Fitting a nanobody to a Bacillales antibiotic biosynthesis monooxygenase

This site poses a mixed chemical problem. Aromatic and aliphatic side chains from the target's helices and strands lie among lysines and glutamates, so a binder has to cover greasy surface while giving the polar groups suitable partners.

The target sequence: MFVKIYQYRIQPNKEEEYLEIQEKAAAIYAKHIDLKSVHIIYNANHSKWIQITWFKDEESYNRGIKLVNKEIERKKDLWQAFQSVLESRN

The starting design, a 118-residue nanobody: QVKLEESGGGLVQAGGSLRLSCAASGRTDRIYMMGWFRQTPGKERELVAAIDDDGSYIHYADSVKGRFTISRDNAKSTVYLQMNSLKPEDTAVYYCAAKDSWIIFDYWGPGTQVTVSS

This is the structural model for those sequences.
Amino acid sequence: MFVKIYQYRIQPNKEEEYLEIQEKAAAIYAKHIDLKSVHIIYNANHSKWIQITWFKDEESYNRGIKLVNKEIERKKDLWQAFQSVLESRN
Amino acid sequence: QVKLEESGGGLVQAGGSLRLSCAASGRTDRIYMMGWFRQTPGKERELVAAIDDDGSYIHYADSVKGRFTISRDNAKSTVYLQMNSLKPEDTAVYYCAAKDSWIIFDYWGPGTQVTVSS
């Protein structure tokens, strides 16, 4: 079992936009990630969010995330949209 | 784990050029995107340029377009920032950064000072 955890802050008035971005990203993850992978996001406090992704093993992570990264890249509006909702001090 | 180390900073006159280098070591096979940020005292870090693993995606801040060029040598696990037509407002600490996913830059170098004198 291999787990990646990201922590970042989202602008207080951008929560709905952030959640829409994550919904679109989840569809992309589902195309490329092994069935044993889990993708969870939650608000830890105020504007801080925690993103957890579970992979079968490190090789599955390296392979799956590369495919996800490339599809997100092709959807450049999605990548740009995520950057726009982060607090600049992240 | 990934370690980043910048070099090539220094003092240069306005209109001059400088080339920054950032060498990555450790789990470099994981690195998806590398880039450069800059920060002046009292201001937030600003993304200057970024390049993905195969060079098919490149981003520049509007303030540096046409003057700065990012490039990557994967054989050396190194990213470069060629800075031409430098202006005093380009003065900052420049940080190399990397990420293994589309999410955030989570690996950072210690920074290198660039000072552009008028």

Numbering is sequential along each chain, not an antibody scheme. All structures here were computed, and every statement about binding is a prediction drawn from a modelled interface, not a measurement. Each candidate was built on and compared with the template, meaning the best design so far.

The first candidate, S101L in CDR3, gave a large predicted loss. The binder's Ser101 had hydrogen-bonded to the target's Tyr6 and rested against Ile65. With leucine, no reliable binding arrangement emerged, perhaps because it is bulkier and cannot make that bond.

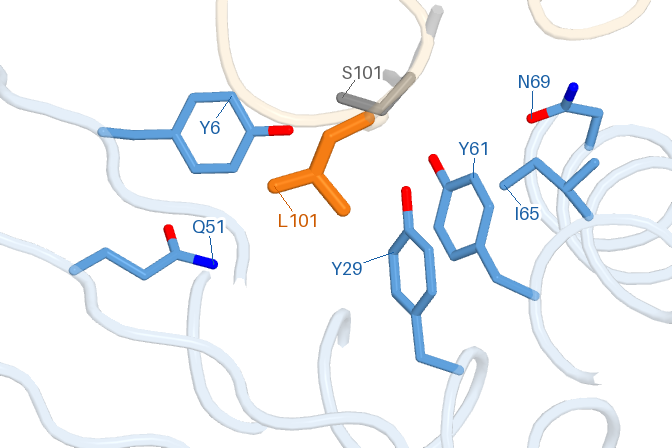
S101L near the target's Tyr6, Tyr61 and Ile65, with the old side chain gray, the new one orange and target residues blue. The close-ups each come from a single predicted structure, whose polar contacts are dashed; the discussion ignores those that don't recur across predictions.

With D106E in CDR3, predicted affinity rose. Asp106 had only grazed the target's Lys4 and Tyr6, whereas glutamate formed a salt bridge with Lys4 and lay against Tyr6. The extra methylene probably supplied the reach, although the binder's Asp100 lost its hydrogen bonds to Tyr6 and Tyr61. This became the template.

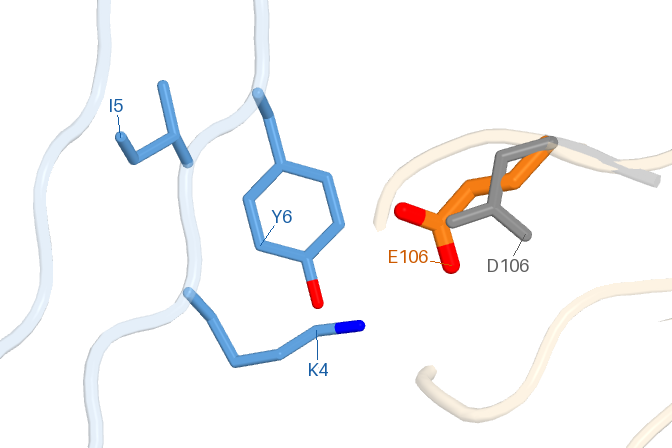
D106E with the target's Lys4 and Tyr6.

S101D increased predicted affinity. Aspartate kept serine's contacts, packed on the target's Tyr6 and added a hydrogen bond to Tyr61. A short carboxylate seems well suited to the tyrosine hydroxyls that Asp100 had released. The binder's Ile104 slipped off the target's Leu86, and Glu106 off Tyr6, but the edit was carried forward.

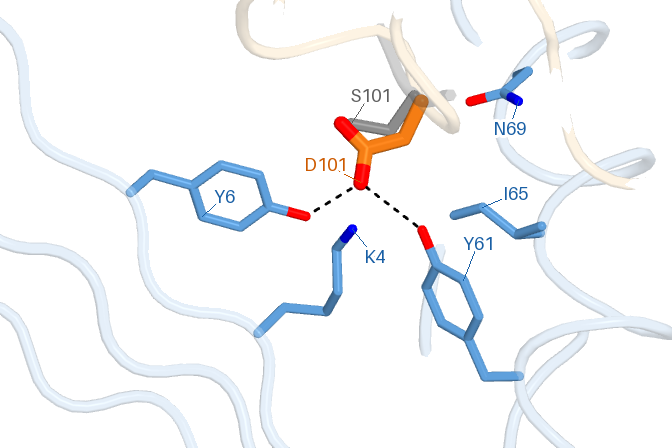
S101D with the target's Tyr6, Tyr61 and Ile65.

Predicted affinity fell sharply with Y32K in CDR1. Tyr32 had lain against the target's Asn69 and hydrogen-bonded to Glu73. Lysine instead met Asn62 and Ile65 in an altered binding pose, suggesting that the tyrosine helped position the nanobody.

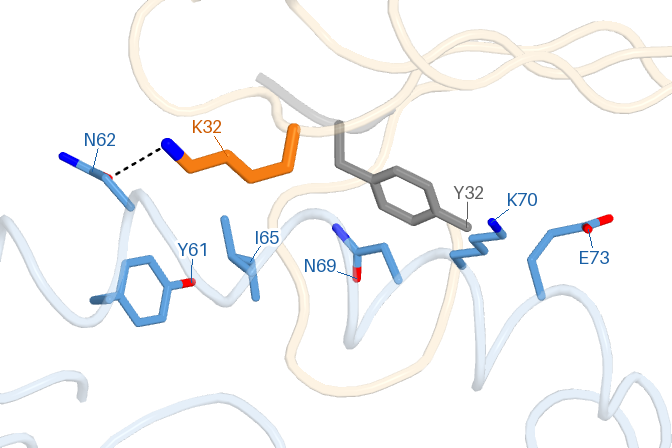
Y32K with the target's Asn62, Ile65, Asn69 and Glu73.

Y32N was also predicted to be very harmful. Yet asparagine preserved both the packing on the target's Asn69 and the hydrogen bond to Glu73, and new contacts appeared elsewhere as the binder's Arg30 left Tyr61. The contacts do not explain the loss, though the ring's size and rigidity may matter.

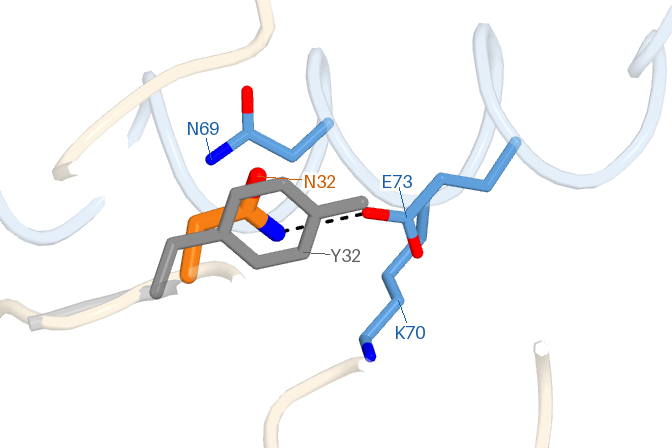
Y32N with the target's Asn69 and Glu73.

K99A in CDR3 brought a large predicted gain. Lys99 had hydrogen-bonded to the backbone of the target's Asn90, while alanine made no lasting contact. The binder's framework residues Leu47 and Glu44 settled against Trp79 and Ser88, respectively, although Glu44 also neared the like-charged Glu87 and some contacts with Tyr61 and Asn69 disappeared. Removing a long, charged side chain may have let the nanobody seat better. The template now held D106E+S101D+K99A.

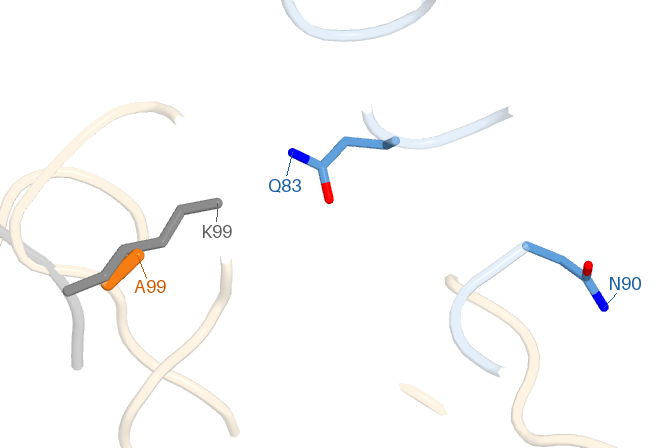
K99A with the target's Gln83 and Asn90.

For D101R, predicted affinity was far lower. Aspartate's hydrogen bonds to the target's Tyr6 and Tyr61 gave way to a complex that could not be modelled with confidence. Taken with leucine, this suggests room only for a small polar residue, and the target's nearby Lys4 may also disfavor a positive charge.

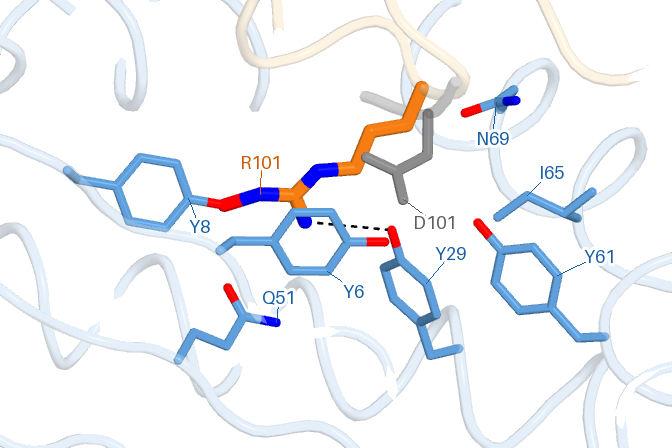
D101R with the target's Tyr6, Tyr61 and Ile65.

F105Y in CDR3 produced a large predicted loss. Both rings packed on the target's Trp79, but the backbone hydrogen bond to Arg89 was lost. The binder's Ala50 also left Trp79, and Tyr57 traded its bond to Asp77 for one to Gln80. The added hydroxyl may have shifted a closely fitted patch, at a cost that new hydrogen bonds did not repay.

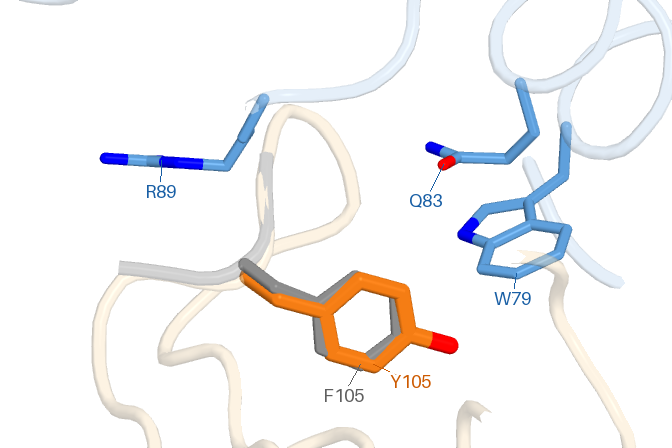
F105Y with the target's Trp79 and Arg89.

Y57K in CDR2 was predicted to be harmless, with no clear gain. Tyr57 had packed on the target's Glu73, Asp77 and Trp79 and hydrogen-bonded to Asp77. Lysine still lay along Glu73 and Trp79, formed a salt bridge with Asp77 and bonded to Gln80. These gains plausibly offset lost packing, including the binder's Leu47 on Trp79. The template kept tyrosine.

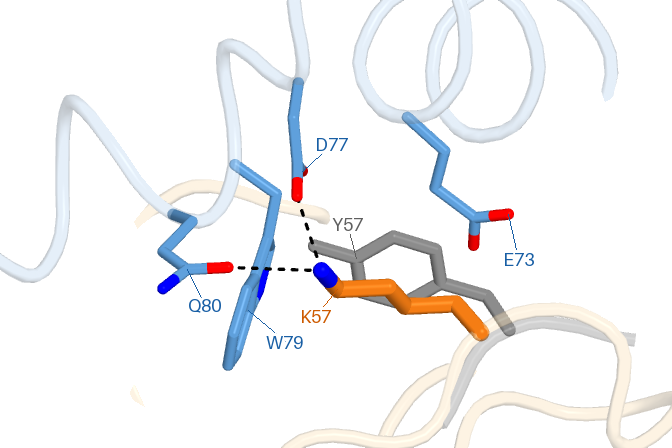
Y57K with the target's Glu73, Asp77, Trp79 and Gln80.

Y32R lowered predicted affinity steeply. Arginine stayed against the target's Asn69 but lost tyrosine's hydrogen bond to Glu73. Like lysine, it formed no salt bridge there, so a nearby acid was not enough to make a positive charge useful.

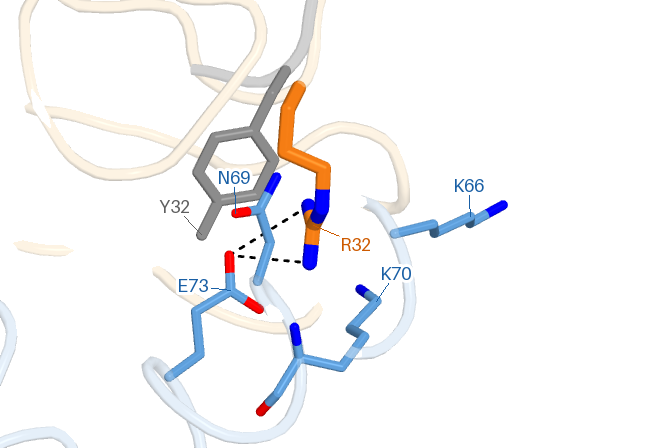
Y32R with the target's Asn69, Lys70 and Glu73.

With W102F in CDR3, predicted affinity decreased greatly. Trp102 had nestled among the target's Ala25, Tyr29, Ile72 and Phe82 and hydrogen-bonded to Tyr29. Phenylalanine lost that bond, the Phe82 contact and a backbone bond to Asn69. The pocket appears to need both the breadth of the indole and its NH donor.

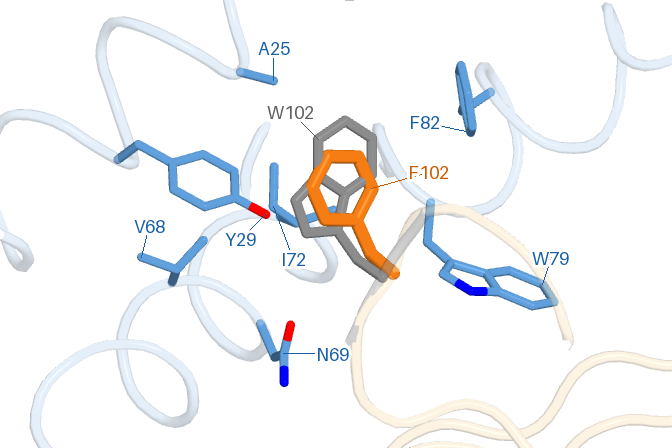
W102F with the target's Ala25, Tyr29, Ile72 and Phe82.

Y32V was predicted to be strongly harmful. Valine touched the target's Lys66 and Asn69 but could not hydrogen-bond to Glu73. The binder's Asp53 gained a salt bridge with Lys66, while Asp101 lost its bond to Tyr61 and Glu106 its bridge to Lys4, so the disturbance apparently reached CDR3.

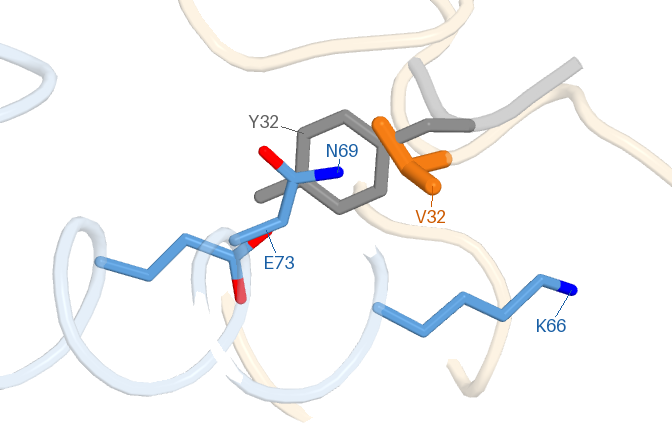
Y32V with the target's Lys66, Asn69 and Glu73.

Predicted affinity was lower for D53Y in CDR2. A salt bridge with the target's Lys70 became simple packing against it. The binder's Ser56 picked up a hydrogen bond to that lysine, but this seems not to have replaced the charge pairing.

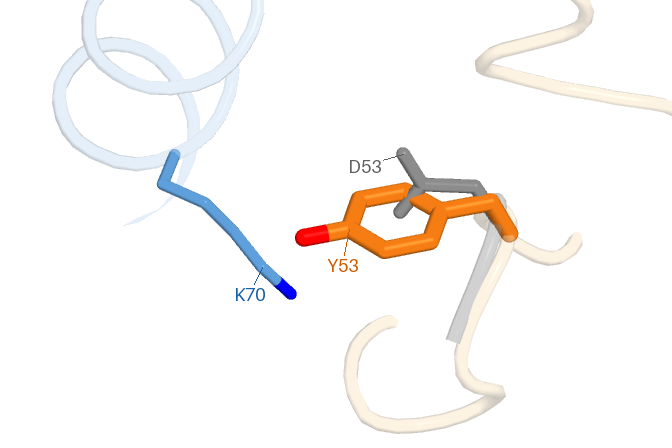
D53Y with the target's Lys70.

A50F in CDR2 caused a large predicted loss. Phenylalanine touched the target's Trp79, as alanine had. The binder's Leu47 and His59, however, lost contact with that tryptophan, while Tyr32 and Trp102 gained it. The larger side chain probably rearranged a cluster that already fitted well.

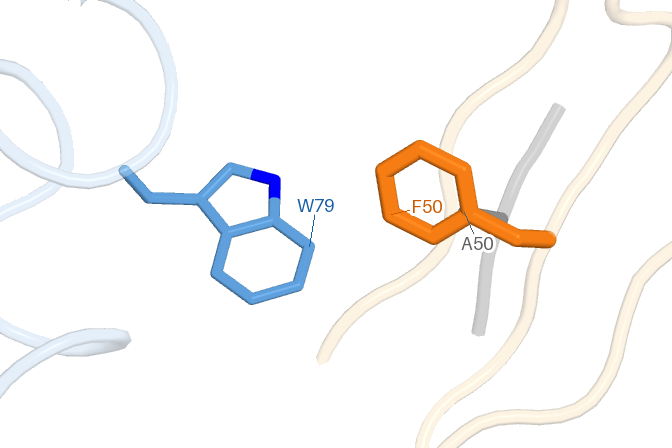
A50F with the target's Trp79.

Y32S sent predicted affinity far down. Serine hardly reached the target's Asn69 or Glu73, both of which tyrosine had engaged. A hydroxyl seems of little use here without the ring to carry it across the gap.

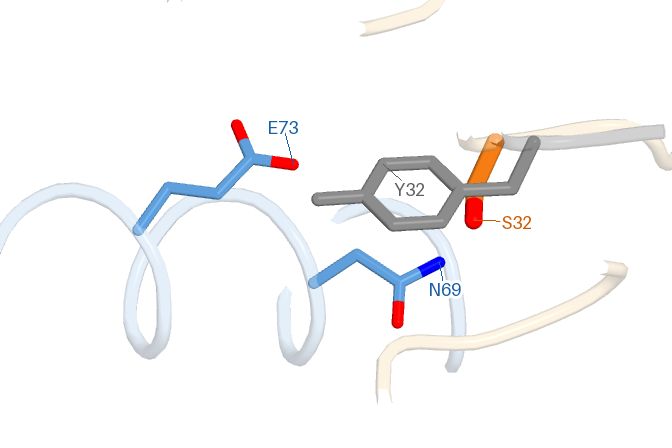
Y32S with the target's Asn69 and Glu73.

Y57H gave a predicted loss. Histidine kept the hydrogen bond to the target's Asp77 and the packing on Glu73 and Trp79, but no longer packed on Asp77. Lysine had given up that packing too, so histidine may have fared worse because it offered no salt bridge or Gln80 bond in return.

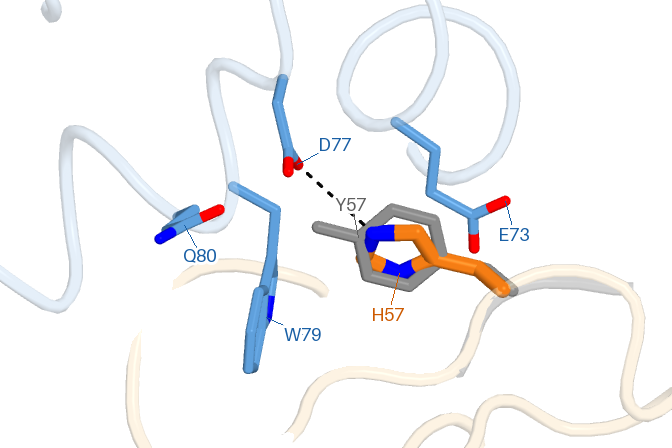
Y57H with the target's Glu73, Asp77 and Trp79.

R27S in CDR1 left predicted affinity essentially unchanged. Arginine's salt bridge with the target's Glu58 vanished, and serine found no steady partner. That bridge may have been dispensable because the binder's Arg30 also paired with Glu58. The template kept arginine.

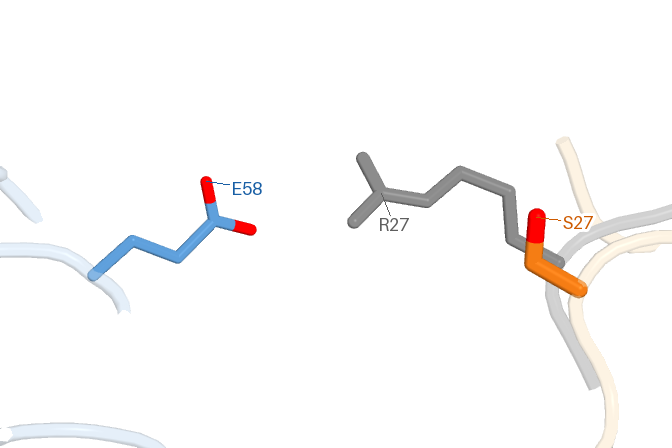
R27S with the target's Glu58.

The best design overall was D106E+S101D+K99A, with a confidently modelled interface and much higher predicted affinity than the start.

Its sequence: QVKLEESGGGLVQAGGSLRLSCAASGRTDRIYMMGWFRQTPGKERELVAAIDDDGSYIHYADSVKGRFTISRDNAKSTVYLQMNSLKPEDTAVYYCAAADDWIIFEYWGPGTQVTVSS

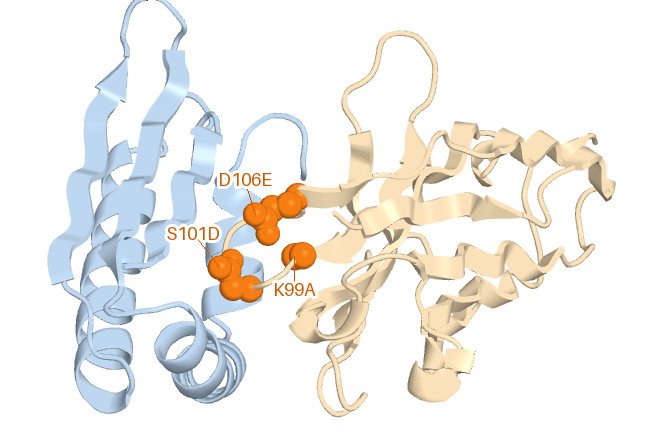
The whole final complex, with the target pale blue, the binder pale orange and side chains that differ from the start as orange spheres.

The predictions favored a binder anchored through CDR3. Tryptophan at 102 filled the pocket around the target's Tyr29, Ile72 and Phe82, beside the untested Ile103 and Ile104 on the target's Tyr6 and Tyr8. Position 101 did best with a short acid facing Tyr6 and Tyr61, and 106 with an acid long enough to reach Lys4. At 99, alanine was preferred to lysine despite making no steady contact.

Around the target's Trp79, the predictions favored a small residue at binder position 50 and phenylalanine at 105. They also favored tyrosine at 32 for the target's Asn69 and Glu73, and an acid at 53 for Lys70. Position 57 accepted tyrosine or lysine better than histidine, and Arg27 was expendable. The changes to avoid, on these predictions, were added bulk at 50 or 105, leucine or arginine at 101, a smaller ring at 102, loss of the charge at 53, and every tested replacement of Tyr32, even one that preserved its contacts.